User: What surface of Dinghuibacter CsgG, the curli production assembly/transport component, does this 64-residue minibinder cover?

Target: MNKPILFICLLSLSVTALRAQTGAPPAQTLKGFFANEAAKTVWLGLDFSQTRWINDPASTPQAMANNVFPALNNLIVKEVKRYNVGEAFHHVNMDHDFTGVEENYGKLAVDSLHSTNSDDATRLKEADIRRIVSGLNMGNRTGYGVLLVVEGLDKTGKRVTTWATIVDMGTRTVLFTRRVEGKVGEAFGERNYWAAGIRNILDGIKDRFYKEWKKKYS

Starting binder: MPKYSDEELQRKFERALERAKRRVPPGAEFLDYALSPRDPRGNLYFFILFEDENGRQILIPERV

Predicted starting complex, target first:
């Protein structure tokens, strides 16, 4: 039995224990998310910090930011049968906290929200999602969070594009992110029009994409 | 048909919302809005939807 190898393992454990004693939160992993579907998670809501409205001249930036976007978040939790985020991500032990995303609605840059370019519906990259998440106020929360980063609200393309995103809240890091889009249709009002796209995104995740992701990244 | 700038439409929405809030019971919550096409007389409307404390929906038209 080689005692120097045992000493090295004990030293490694001691370094890990010292970091835990300094109050650093335990790291979460994507494999851990898929392995423990009973884990408590937090629905962090809809992020609009980098969103483009494509060919929607009826919208106004402040009406959307101050009124419609909060109303969308509230709709999702009020009508859980239709907008079941917990079922979509197979984590039904889910609470919600919109403090971070809604705090950012008041900071939206008015001049950059409207677009006439349909390519803006797919303009973001994974690095943009990581930057958004790293700046999101999650308070002192730890564990898994889930959000949709809204990329495009596209009247011409009749779609919502989002990045379905799983995060480690304690470190504000992205564990997983993938673009998912949902078709929209005619509906009265700005909230209802875009909510149709969000529903179709959640249905797509629930019925198809989550299982594909779990298979690939477990 | 004249187009409003984003700033002009925003100010008009804020004023329309203030007027609409005075036409609903206290505590009614904003749900949604739409901007109508111009009517035959050239009038443009915000249609602002609220929900009262009893869950009843109230639609308020306000001229832009």
């Amino acid at each position: 039995m080689n005692k120097p190898i045992l000493f090295i393992c004990l030293l490694s454990l001691s370094v890990t224990a010292l970091r835990a004693q300094t109050g650093a939160p335990p790291a979460q992993t994507l494999k851990g998310f898929f392995a423990n579907e009973a884990a408590k998670t937090v629905w962090l809501g809809l992020d609009f910090s980098q969103t483009r409205w494509i060919n929607d001249p009826a919208s106004t930036p402040q009406a959307m930011a101050n009124n419609v976007f909060p109303a969308l978040n509230n709709l999702i939790v009020k009508e859980v049968k239709r907008y079941n985020v917990g079922e979509a991500f197979h984590h039904v032990n889910m609470d919600h906290d919109f403090t971070g995303v809604e705090e950012n609605y008041g900071k939206l840059a008015v001049d950059s929200l409207h677009s006439t370019n349909s390519d803006d519906a797919t303009r973001l990259k994974e690095a943009d999602i990581r930057r958004i998440v790293s700046g999101l106020n999650m308070g002192n929360r730890t564990g898994y969070g889930v959000l949709l980063v809204v990329e495009g609200l596209d009247k011409t393309g009749k779609r919502v594009t989002t990045w379905a995103t799983i995060v480690d809240m304690g470190t504000r890091t992205v564990l997983f992110t993938r673009r998912v889009e949902g078709k929209v249709g005619e509906a009265f009002g700005e909230r209802n029009y875009w909510a149709a796209g969000i529903r179709n995104i959640l249905d797509g995740i629930k019925d198809r994409f989550y299982k594909e992701w779990k298979k690939k990244y477990s | 048909m004249p187009k409003y700038s984003d700033e002009e439409l925003q100010r008009k929405f804020e004023r329309a919302l203030e007027r609409a809030k005075r036409r609903v019971p206290p505590g009614a919550e904003f749900l949604d809005y739409a901007l109508s096409p111009r009517d035959p007389r050239g009038n443009l409307y915000f249609f602002i939807l609220f929900e009262d404390e009893n869950g009843r929906q109230i639609l308020i038209p306000e001229r832009v």

Expert: Its first helix and its strands cover two neighboring target patches, one from Ala58 to Lys78 and the other from Phe188 to Asn192. All structures and outcomes here are computed predictions, not measurements.

User: What happens with tyrosine in place of the binder's Phe30 and leucine in place of Glu51?

Expert: This design greatly underperforms the start in silico. Phe30 rests against target Asn67, Val68 and Ala71, while Glu51 forms a salt bridge with target Lys78, which leucine cannot do. No reliable pose emerges, so the start remains the working design.

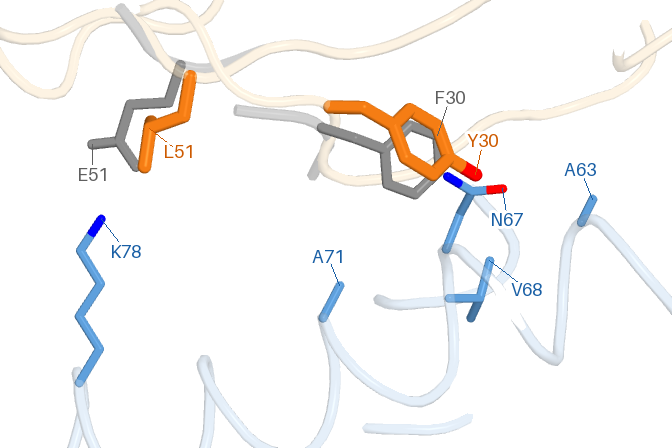
Tyr30 and Leu51 overlaid on the earlier pose near target Val68 and Lys78, with old side chains gray, new ones orange and target residues blue. In every panel, a dashed line is a polar contact in that particular model; the description keeps to bonds found in a majority of the models.

User: And arginine in place of Glu14, with threonine in place of Asp32?

Expert: It also underperforms heavily, with no dependable placement. Glu14 only grazes the target, but Asp32 hydrogen-bonds to the backbone of target Glu190, Arg191 and Asn192. Threonine probably cannot reproduce that carboxylate network.

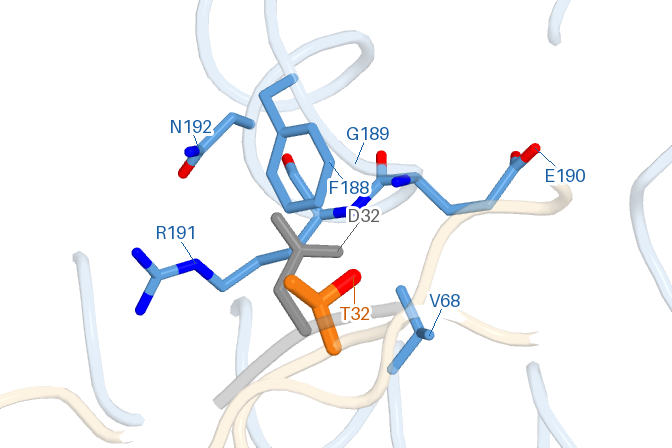
Threonine in place of Asp32, overlaid near target Glu190, Arg191 and Asn192.

User: What about aspartate in place of Gln10 and phenylalanine in place of Tyr33?

Expert: The pair far outperforms the start in silico and becomes the working design. Gln10 touched target Gln62; Asp10 also reaches Thr60 and Pro61 and hydrogen-bonds to the backbone of Gln62 and Ala63, apparently capping that target helix. Phe33 gives up tyrosine's hydrogen bonds to target Ala58 and Thr60 but still nestles against Ala63, Val68 and Glu190. Neither mutation can be credited alone.

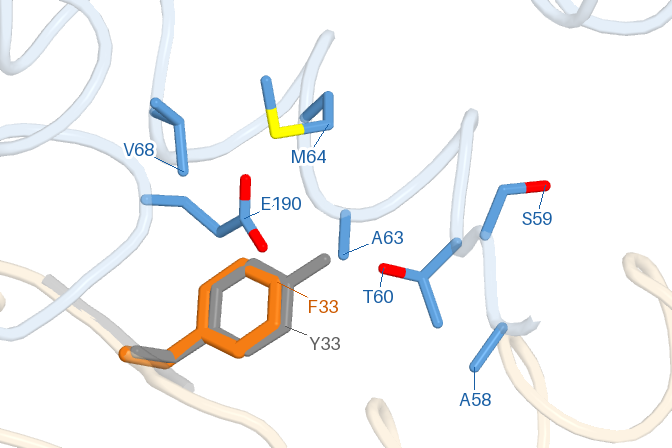
Phenylalanine in place of Tyr33, among target Ala63, Val68 and Glu190.

User: Aspartate in place of Glu7, and glycine in place of Ala34?

Expert: This underperforms the working design by a wide margin and has no trustworthy pose. Aspartate retains a negative charge that sat near target Asp111. Glycine removes the methyl group touching target Phe188 and may loosen the binder's strand.

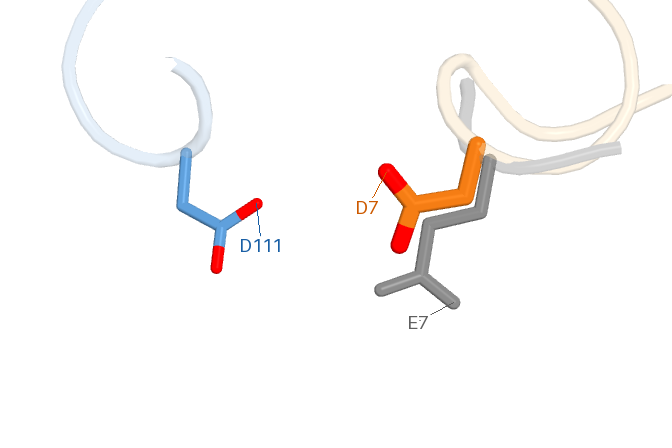
Aspartate in place of Glu7, overlaid near target Asp111.

User: Glutamate in place of Asp10, with methionine in place of Leu31?

Expert: In silico, it underperforms. Glu10 keeps aspartate's contacts and Met31 gains packing and a backbone hydrogen bond with target Arg191, while binder Asp6 loses target Pro61. These contacts don't clearly explain the decline.

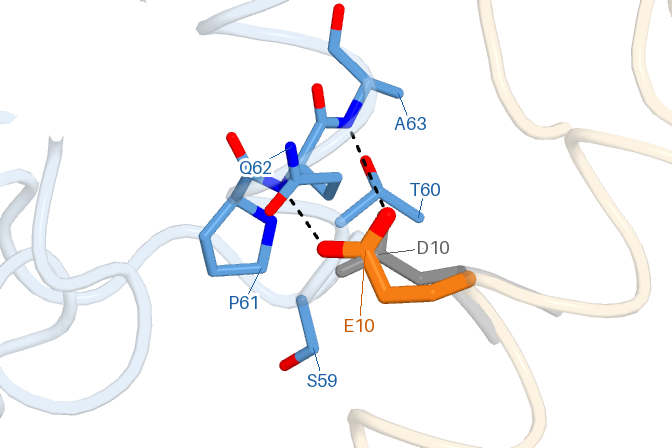
Glutamate in place of Asp10, beside target Thr60 through Ala63.

User: How about arginine in place of Asp6 and tyrosine in place of Phe30?

Expert: That design underperforms sharply. Arg6 lacks aspartate's hydrogen bonds to target Ser59 and His114. Tyr30 keeps target Asn67 but loses Val68 and Ala71, perhaps because its hydroxyl suits that nonpolar patch poorly.

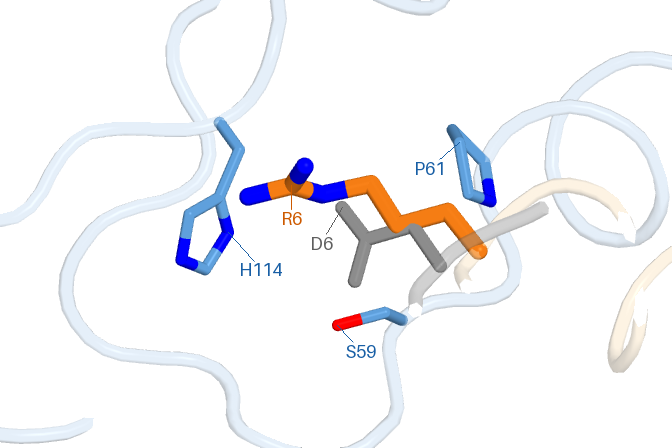
Arginine in place of Asp6, near target Ser59, Pro61 and His114.

User: Arginine in place of Lys12, and glutamate in place of Arg19?

Expert: This outperforms the working design in silico, and both mutations carry forward. Neither helix position touches the target consistently, before or after, so contacts leave the gain unexplained.

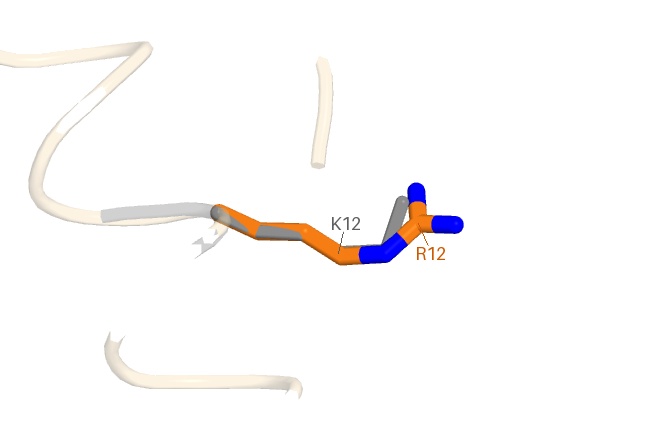
Arginine in place of Lys12, with no target residue close enough to draw.

User: Histidine in place of Phe30, plus tyrosine in place of Leu31?

Expert: It underperforms severely, leaving the pose uncertain. Histidine is more polar than the ring that lay against target Asn67 and Val68, and tyrosine adds bulk where Leu31 merely brushed target Ala71 and Arg191. Either could be responsible.

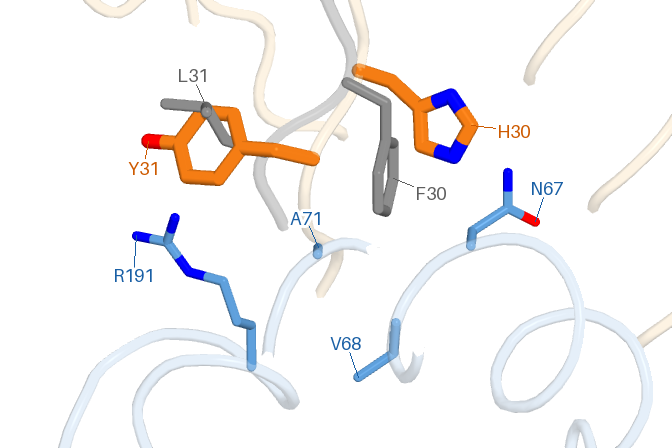
His30 and Tyr31 overlaid near target Asn67, Val68, Ala71 and Arg191.

User: What of methionine in place of Phe33 and tyrosine in place of Phe47?

Expert: Together they greatly underperform. Met33 keeps the backbone hydrogen bond with target Glu190 but packs only against Val68, suggesting that a ring fills this site better. Tyr47 still meets target Phe188, while binder Asp6 loses its hydrogen bond to target Ser59 and its packing against His114.

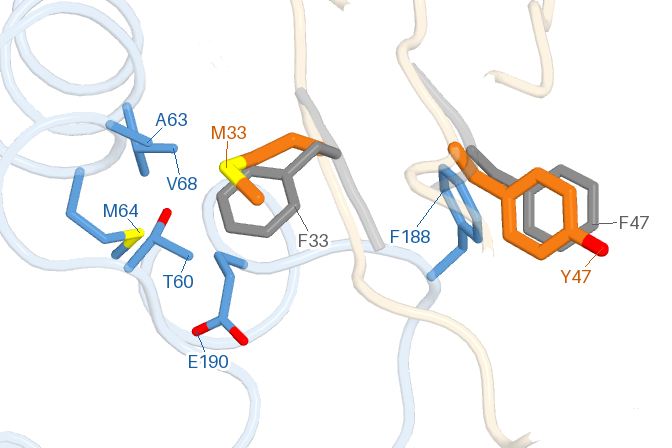
Met33 and Tyr47 with target Ala63, Val68, Phe188 and Glu190.

User: Methionine in place of Phe13, with tyrosine in place of Phe30?

Expert: The result underperforms heavily in silico. Met13 preserves contact with target Ala63, but binder Phe33 loses it, and Tyr30 loses target Val68. Every design containing Tyr30 has fared poorly, though always alongside another mutation.

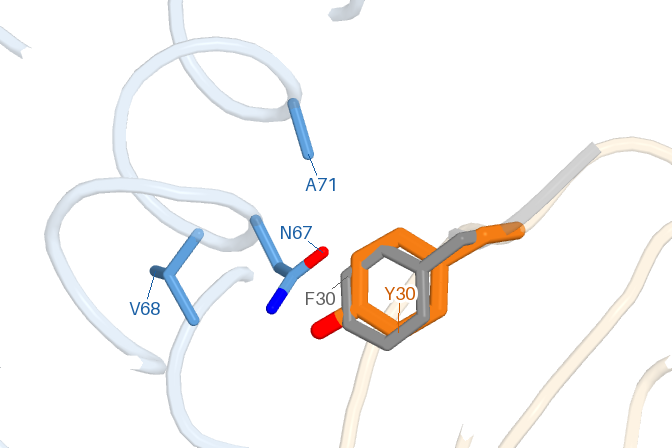
Tyrosine in place of Phe30, beside target Asn67, Val68 and Ala71.

User: Aspartate in place of Leu31, and tryptophan in place of Asp32?

Expert: This underperforms drastically and cannot be placed reliably. Tryptophan lacks the carboxylate that engaged the target backbone from Glu190 to Asn192, and an aspartate next door apparently cannot compensate.

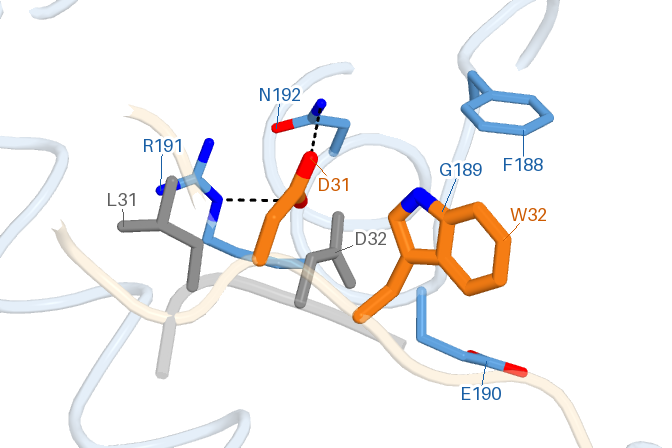
Asp31 and Trp32 overlaid near target Phe188 through Asn192.

User: And asparagine in place of Asp10, with tyrosine in place of Phe13?

Expert: It underperforms the working design. Tyr13 gains a hydrogen bond to target Asn67, but Asn10 loses those to the backbone of target Gln62 and Ala63. A neutral amide may cap that helix less well than a carboxylate.

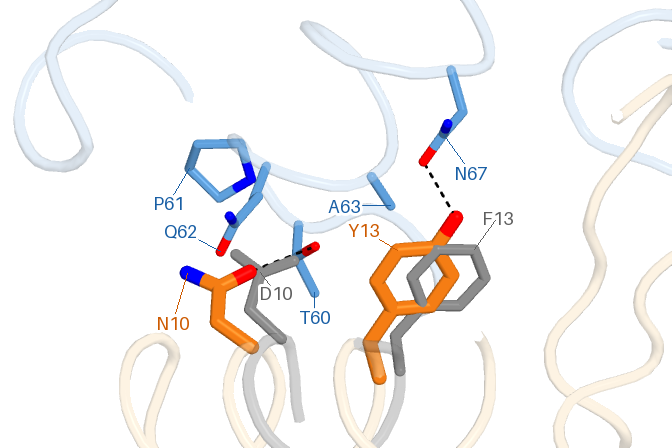
Asn10 and Tyr13 near target Gln62, Ala63 and Asn67.

User: Glutamate in place of both Leu9 and Phe13?

Expert: By a large margin, it underperforms, with no credible pose. Leu9 lay against target Ser59 and Thr60, and Phe13 against Ala63. Burying charges there is probably costly.

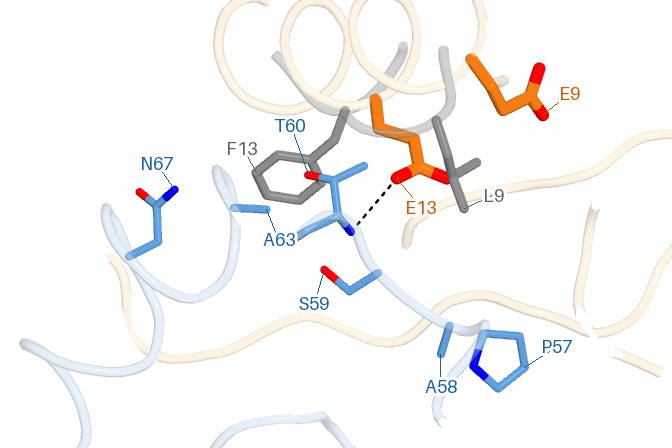
Glu9 and Glu13 overlaid near target Ser59, Thr60 and Ala63.

User: Lysine in place of Glu29, and glutamate in place of Gln57?

Expert: This outperforms the working design in silico and replaces it. Glu29 skimmed target Asn74, and neither new strand residue makes lasting target contact. Binder Phe30 regains target Ala71 and Leu31 adds a backbone hydrogen bond to target Arg191, so the benefit may be indirect.

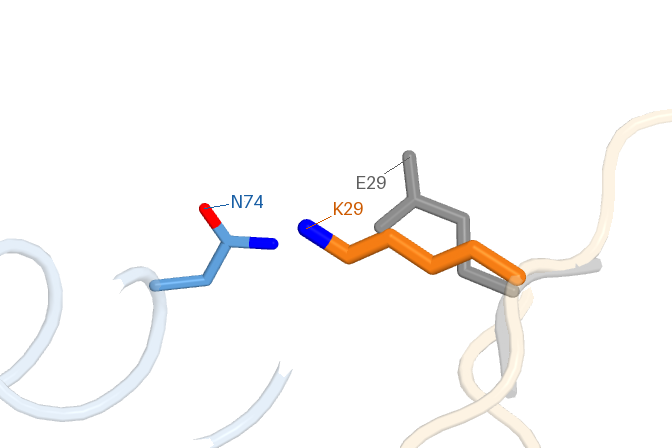
Lysine in place of Glu29, near target Asn74.

User: Histidine in place of Leu17, with tyrosine in place of Asp32?

Expert: That underperforms steeply, and its placement is unresolved. Leu17 hardly reaches target Asn67, whereas Asp32 supplies its backbone contacts and a salt bridge with target Arg191. Losing aspartate is the likelier cause, though it never changes alone.

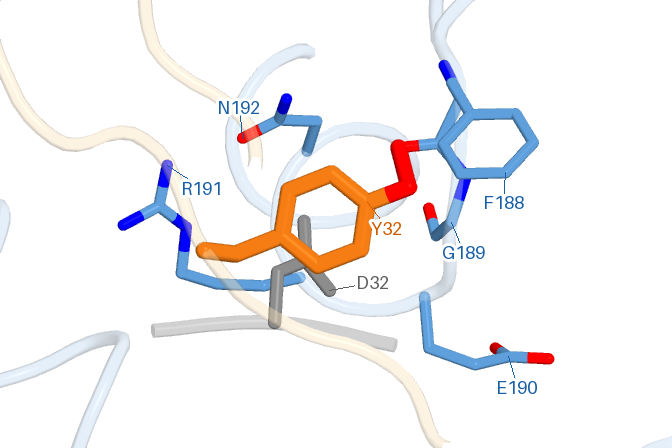
Tyrosine in place of Asp32, overlaid near target Phe188 through Asn192.

User: Which design is best overall?

Expert: The one combining Asp10, Arg12, Glu19, Lys29, Phe33 and Glu57. It far outperforms the start in silico, with a confidently predicted interface.

Final binder: MPKYSDEELDRRFERALEEAKRRVPPGAKFLDFALSPRDPRGNLYFFILFEDENGREILIPERV

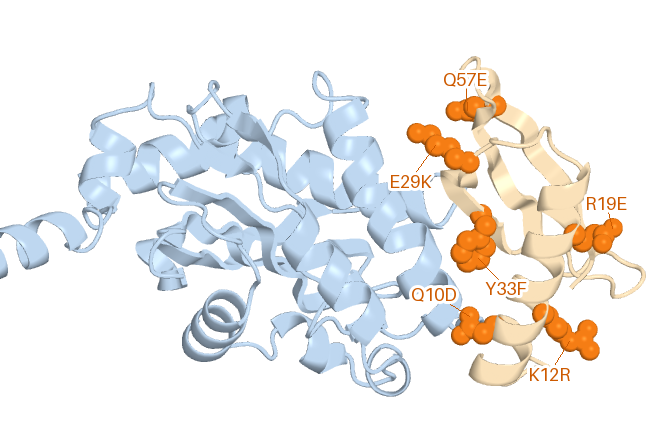
The final complex, with the target pale blue, the binder pale orange and mutated side chains as orange spheres.

User: What does this target want from a binder?

Expert: The predictions favor carboxylates facing the target's backbone: binder Asp10 at Gln62 and Ala63, and binder Asp32 at Glu190 through Asn192. Binder Asp6 adds a hydrogen bond to target His114.

They also favor phenylalanine at binder positions 30 and 33 around target Val68, and nonpolar residues at positions 9 and 13 against target Thr60 and Ala63. Binder Ala34, Phe47 and Leu59 surround target Phe188, while binder Glu51 pairs with target Lys78.

Because the mutations come in pairs, individual lessons are inferences. Still, the predictions discourage replacing those aspartates, putting polar rings at position 30, removing the ring at 33, using glycine at 34, or charging the binder helix's nonpolar face.